# Editing a nanobody against a bacterial oxidase-domain protein

The target is a bacterial protein containing a pyridoxamine 5'-phosphate oxidase N-terminal domain. The binder, a nanobody, sits against a helix near the target's C-terminus and neighbouring loops.

Target: MDDELPHWTHGTVCILATGGEGPHAIPVSTAVRTSETRIVLALGARRGSLRRLREDPRVALTVLAAGDVAFTAHGTAQVVADPLPGLDGVVGVEINVERVSSHKRPTFSIADGVAWGWADDEARERDAAVRSALLTL

Starting nanobody: QVQLVESGGGLVQPGGRLRLSCAASGFTSSIYASQWYRQSPGTERELVAAITISGKYSDYGDSVKGRFTISRDNAKTTVYLEMNSLKPEDTATYYCSALDERGQYWGRGTQVTVSS

Structure prediction before any mutation:
């Protein structure tokens, strides 16, 4: 077993990698660590990543964030809610973490993750609803 | 100075009812979501219920669904948790949380004890 699954703050931009007919990666901001071996996240129902992980469940999630957080979690993904409760068009995905690869090196540190924000209160409200639904899974 | 103050906790018998309240003050931005969490000693804090300011979205933890109801009084900036059919496993410190554009805020918590 590689390193333990690190913690990160909610809203951190992570990169979800999926396979299938070739490499595919998207940014996601909804990934939540629910245990040492479990991550849940939300995807729109029409996202190509969702189709790909249904065909080939092997995924990786890379996290670079403040506090010198730098790692990739490797595992298998499955749909665990379609839709997320109360959120039409949004699907809940669970990653069962099988291996964690640290990217930390003594020659650098990660000072910050991606800075971003929601455009308005309606978007913030919907984001809060997505996160609450994920925490019920 | 942002404040969230919980009230309504106490000792109650199994099968009983309680109503928790969370009064919010000192917010300079609009609160767009409110939540109730709970925590027992030796466990991680868990989401019990959540509601958005519009009322469009609400959610409940599986263990409380059908027994607890979250609601808001927008005029008073107060959030409630109606707890029915209480069980010993509902014993915990209950925390109110609110979200505005600056982040997430927490109350100090109120104790709920379900015991005969």

Numbering runs sequentially along each chain, without an antibody scheme. All structures and binding changes here come from computation, not experiment. Each mutant is built from and compared with the reference, the best design so far.

## Tyrosine in place of Ser54

The binder's Ser54, in CDR2, hydrogen-bonds to target Glu125. Provided tyrosine is present, the binder's hold is predicted to tighten greatly, and this mutant becomes the reference.

Tyr54 keeps the backbone hydrogen bond and lays its ring against Glu125. The binder shifts: its Tyr32 trades target Arg124 for His10 and Arg131, its Gln35 bonds to Ser132, and its Leu47 leaves Ser132 and Leu135. The gain may reflect both ring and reseating.

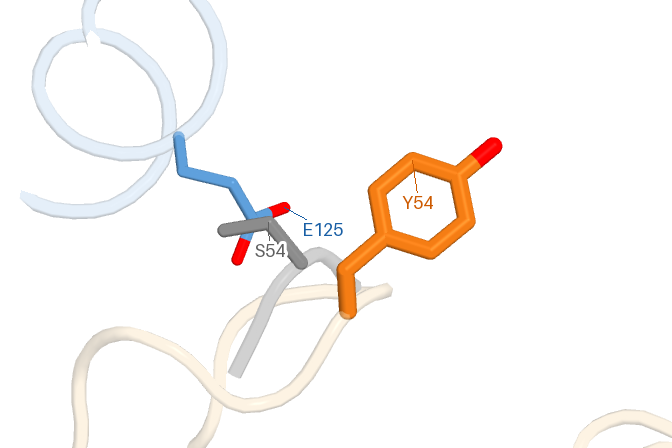
Tyrosine in place of Ser54 beside Glu125, with the old binder overlaid on the new pose, the old side chain gray, the new orange and target residues blue. Only one of the repeated predictions is pictured each time, with dashes for its possible hydrogen bonds; a bond that most other predictions lack is treated as absent in the text.

## Asparagine in place of Thr52

The binder's Thr52 hydrogen-bonds to target Glu125 and rests against Ala128 and Ala129. Where asparagine is substituted, predicted affinity drops sharply. No reliable placement emerges; the longer amide may fit poorly against the alanines.

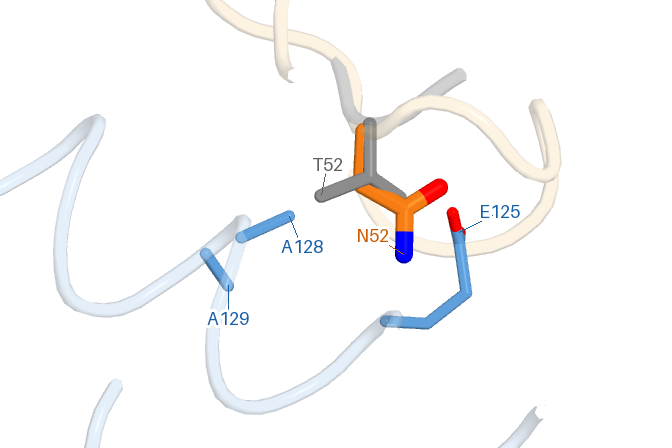
Asparagine in place of Thr52, overlaid on the earlier pose, with target Glu125, Ala128 and Ala129.

## Leucine in place of Ile53, glutamate in place of Asp59

The binder's Ile53 grazes target Glu125, while its Asp59 brushes Pro85 and Gly86. Carrying both edits, the binder is expected to bind like the reference, which stays. Leu53 makes a backbone hydrogen bond to Glu125 and Glu59 reaches Pro85, apparently for little net benefit.

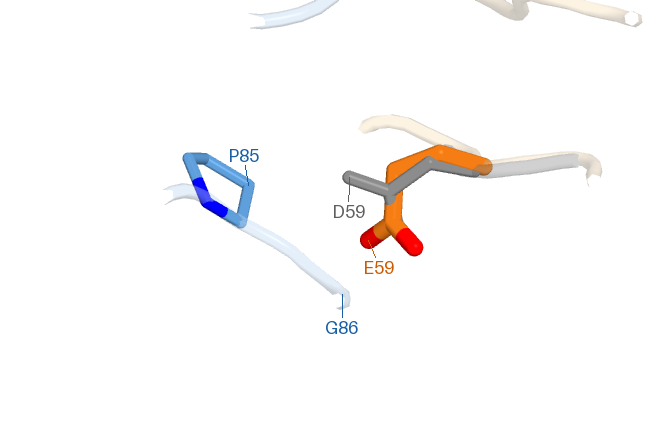
Glutamate in place of Asp59, with target Pro85 and Gly86.

## Proline in place of Thr52, leucine in place of Tyr57

Beside Thr52's patch, the binder's Tyr57 hydrogen-bonds to target Glu122 and covers Glu125, Arg126 and Ala129. Of the two designs, the better predicted binder is the reference, by far. The mutant's position is uncertain. Proline removes a hydroxyl and leucine an aromatic ring, and either could be responsible.

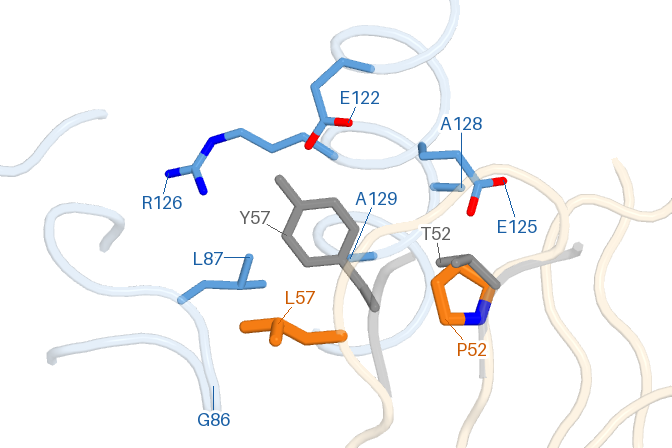
Proline in place of Thr52 and leucine in place of Tyr57, overlaid on the earlier pose, near target Glu122, Glu125, Arg126 and Ala129.

## Glutamine in place of Tyr32, leucine in place of Ile53

The binder's Tyr32, in CDR1, hydrogen-bonds to target His10 and touches Ala128 and Arg131; its Ile53 skims Glu125. With both edits in place, modelled binding stays about level, and neither is kept.

Gln32 bonds to Arg131 and Leu53's backbone to Glu125, perhaps offsetting hydrogen bonds lost to His10 and Ser132.

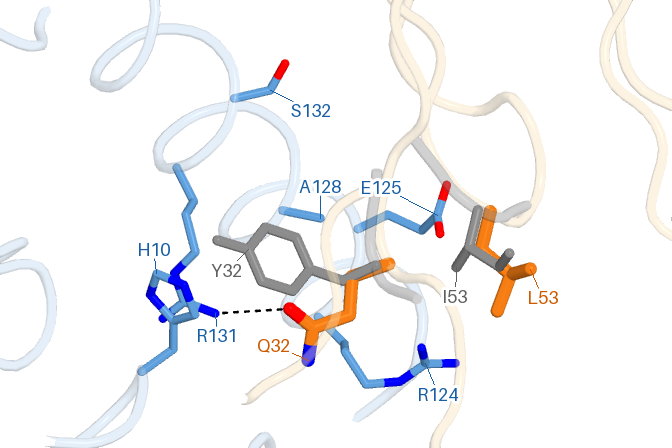
Glutamine in place of Tyr32 and leucine in place of Ile53, near target His10, Glu125, Ala128 and Arg131.

## Serine in place of Thr52

Thr52 offers target Glu125 a hydroxyl while touching Ala128 and Ala129. The serine mutant is predicted to bind much worse, and cannot be placed reliably. Serine retains the hydroxyl, so threonine's methyl-bearing branch probably matters, filling space or orienting the hydrogen bond.

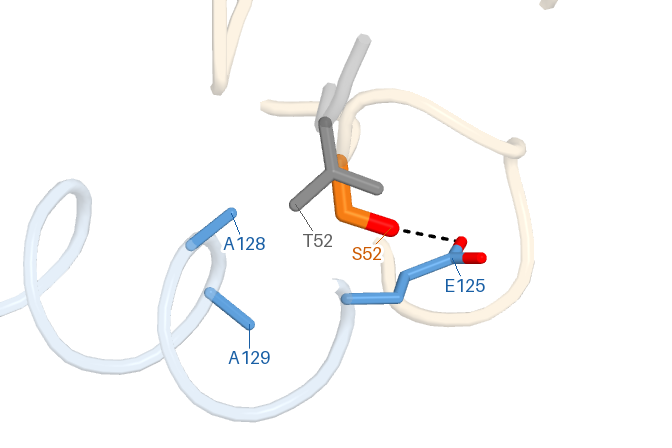
Serine in place of Thr52, with target Glu125, Ala128 and Ala129.

## Histidine in place of Leu99, isoleucine in place of Glu101

In the binder's CDR3, Leu99 leans on target Ser132 and Leu135, and Glu101 pairs backbones with His10. Provided both edits are present, the computed hold loosens greatly, with no dependable pose. Polar histidine may suit Leu135 poorly, but the edits cannot be separated.

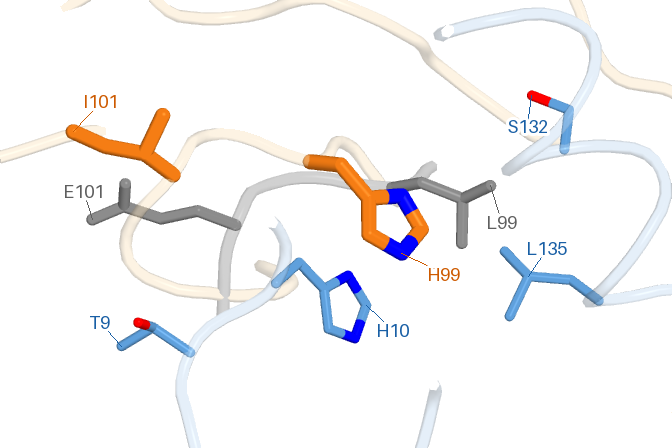
Histidine in place of Leu99 and isoleucine in place of Glu101, with target Thr9, His10, Ser132 and Leu135.

## Histidine in place of Tyr54, asparagine in place of Gly55

The binder's Tyr54 and Gly55 both hydrogen-bond to target Glu125 through their backbones. Where these edits are made, predicted affinity falls. His54 adds a hydrogen bond to Glu125, but Asn55 loses glycine's. The turn may need glycine's flexibility, though the smaller ring could also contribute.

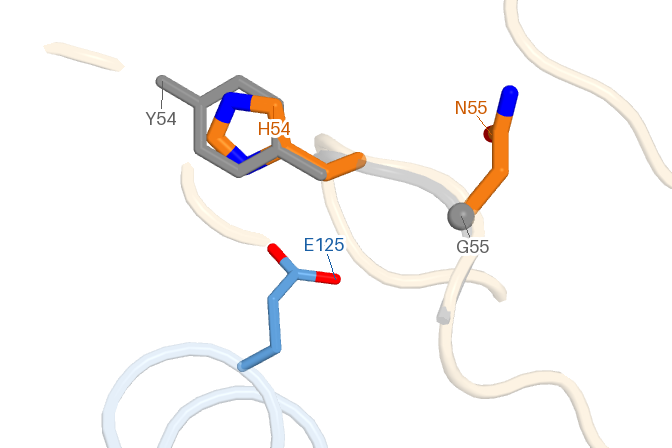
Histidine in place of Tyr54 and asparagine in place of Gly55, with target Glu125.

## Serine in place of Lys56, arginine in place of Glu101

The binder's Lys56 forms a salt bridge with target Glu122 and a backbone bond to Glu125; its Glu101 bonds to His10. Carrying both edits, the binder is expected to bind far worse than the reference.

The backbone bonds survive and Ser56 adds a bond to Glu125, but the salt bridge disappears. That loss, or the charge reversal at 101, could be responsible.

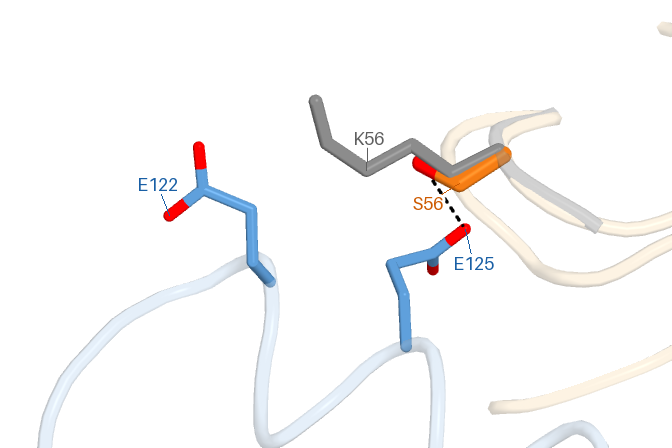
Serine in place of Lys56, with target Glu122 and Glu125.

## Tyrosine in place of Ile53, arginine in place of Asp59

The binder's Ile53 lies at the fringe of target Glu125, and its Asp59 at the edge of Pro85 and Gly86. Of the two designs, the better predicted binder is the mutant, which becomes the reference.

Tyr53 remains peripheral, while Arg59 lies against Pro85 and hydrogen-bonds to Thr136. Arginine's reach is a plausible explanation, although the edits arrive together.

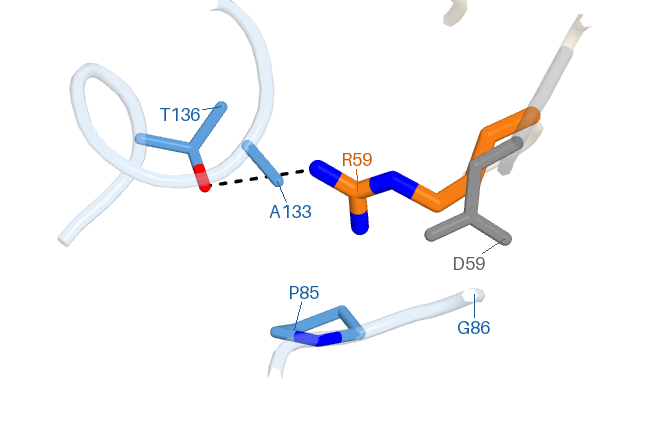
Arginine in place of Asp59, with target Pro85, Gly86, Ala133 and Thr136.

## Glutamate in place of Thr52

Thr52 still meets target Glu125, Ala128 and Ala129. With glutamate in place, modelled binding falls steeply and the pose becomes uncertain. A longer, negative side chain probably crowds the alanines and repels Glu125.

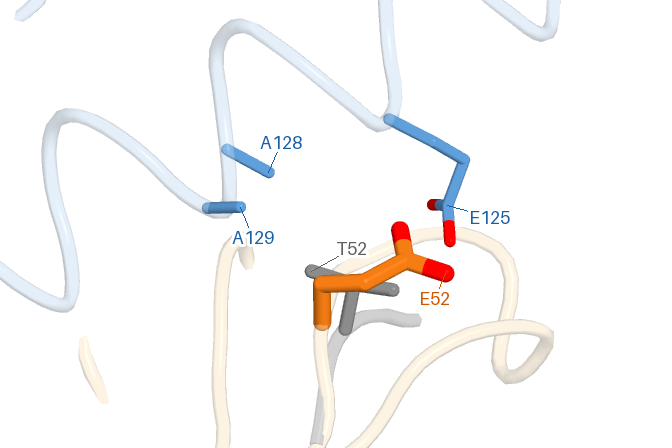
Glutamate in place of Thr52, overlaid on the earlier pose, with target Glu125, Ala128 and Ala129.

## Leucine in place of Arg59

The binder's Arg59 spans target Pro85 and Thr136. The leucine mutant is predicted to bind much worse. Leu59 only grazes Pro85 and cannot bond to Thr136, while other binder residues lose contacts with Ser132 and His10. Arginine's length and polar tip seem to steady the wider interface.

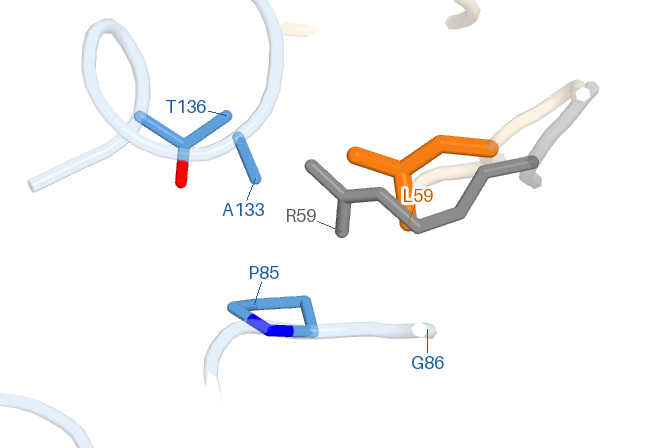
Leucine in place of Arg59, with target Pro85, Gly86, Ala133 and Thr136.

## Glutamate in place of Tyr57

The binder's Tyr57 stretches across target Glu122, Glu125, Arg126 and Ala129. Provided glutamate is present, the predicted hold loosens. Glu57 keeps only Ala129, and the binder's Arg59 loses its bond to Thr136. An acid probably covers this glutamate-rich surface poorly.

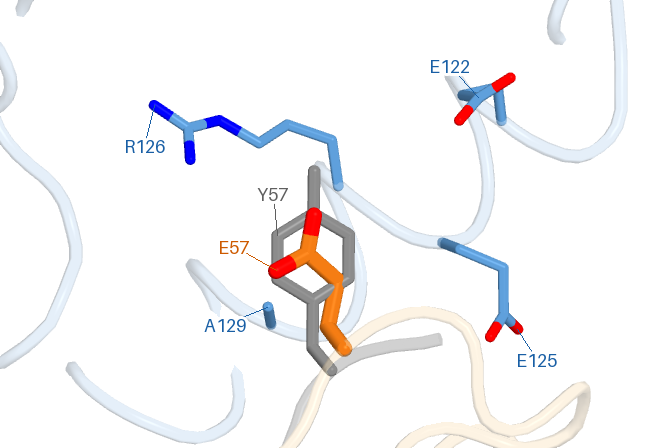
Glutamate in place of Tyr57, with target Glu122, Glu125, Arg126 and Ala129.

## Glycine in place of Tyr57

Tyr57's ring covers target Glu125, Arg126 and Ala129. Where glycine is substituted, computed affinity plunges, and no trustworthy pose remains. Removing the side chain likely leaves a gap and loosens the loop.

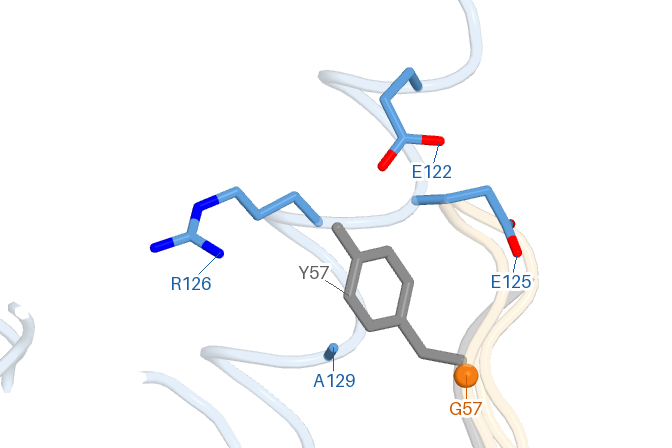
Glycine in place of Tyr57, overlaid on the earlier pose, with target Glu122, Glu125, Arg126 and Ala129.

## Phenylalanine in place of Tyr57

Tyr57 meets the helix with its ring and hydrogen-bonds to target Glu122. Carrying phenylalanine, the binder is expected to bind like the reference, which stays. Phe57 loses that bond but still covers Glu125, Arg126 and Ala129, suggesting the ring does most of the work.

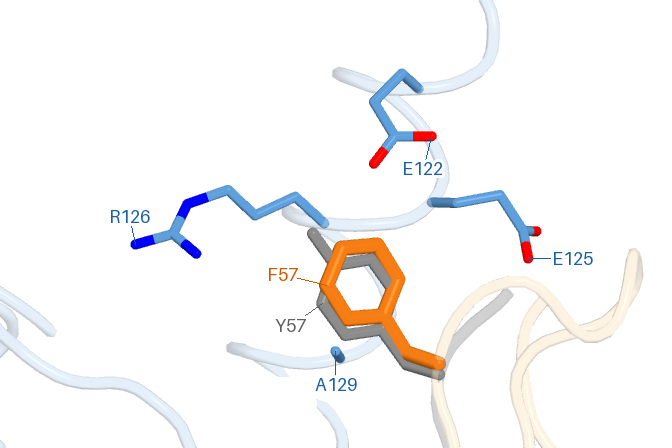
Phenylalanine in place of Tyr57, with target Glu122, Glu125, Arg126 and Ala129.

## Phenylalanine in place of Arg59, asparagine in place of Gly103

The binder's Arg59 links target Pro85 and Thr136; its Gly103 brushes His10. Of the two designs, the better predicted binder is the reference.

Phe59 settles against Ala129, Ser132, Ala133 and Thr136, while Asn103 skims Thr9 and Arg131. The binder shifts, losing hydrogen bonds to Thr136, Ser132 and Glu122, which the new packing apparently cannot repay. Either edit could contribute.

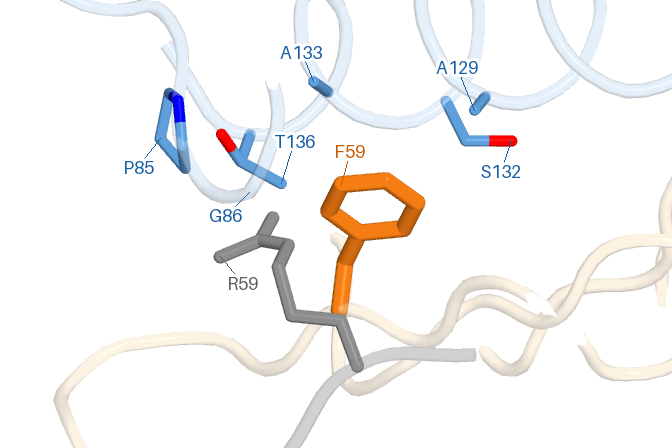
Phenylalanine in place of Arg59, with target Pro85, Ala129, Ser132, Ala133 and Thr136.

## Histidine in place of Tyr54, serine in place of Tyr57

Both binder tyrosines lie against target Glu125, with Tyr57 also reaching Glu122, Arg126 and Ala129. With both edits in place, predicted binding falls sharply and the placement is unreliable. Losing the ring at 57 could suffice, as with glycine, but His54 may contribute.

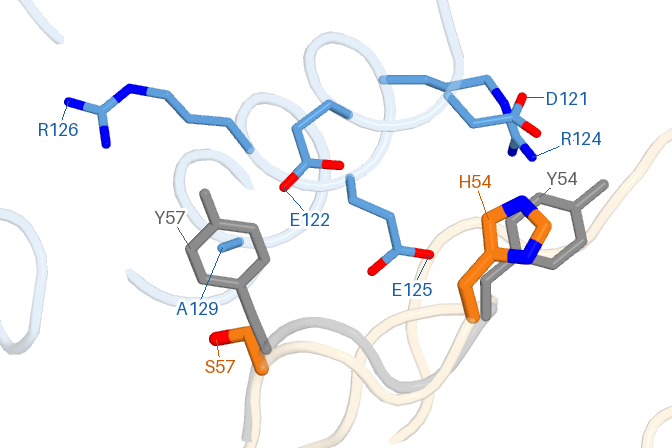
Histidine in place of Tyr54 and serine in place of Tyr57, near target Glu122, Glu125, Arg126 and Ala129.

## What this target wants

The best design carries Tyr53, Tyr54 and Arg59. It has a confidently modelled interface and is predicted to bind far better than the starting nanobody.

Final nanobody: QVQLVESGGGLVQPGGRLRLSCAASGFTSSIYASQWYRQSPGTERELVAAITYYGKYSRYGDSVKGRFTISRDNAKTTVYLEMNSLKPEDTATYYCSALDERGQYWGRGTQVTVSS

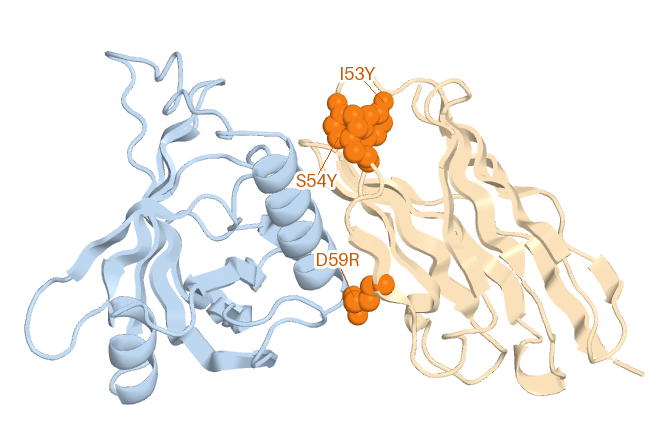
The final complex, with the target pale blue, the binder pale orange and side chains that differ from the start as orange spheres.

The predictions favor a CDR2 wrapped around target Glu125, with backbone hydrogen bonds from binder positions 54 to 56. They favor threonine at 52 against the target's alanines, tyrosine at 54, tyrosine or phenylalanine at 57, and a long hydrogen-bond donor, arginine, at 59 to span Pro85 and Thr136.

Paired edits give weaker support for keeping the binder's Gly55, Lys56, hydrophobic Leu99 and Glu101, while positions 32 and 53 appear more tolerant. The predictions argue against replacing Thr52, even with serine, putting small or acidic residues at 57, or trading Arg59 for a hydrophobic side chain.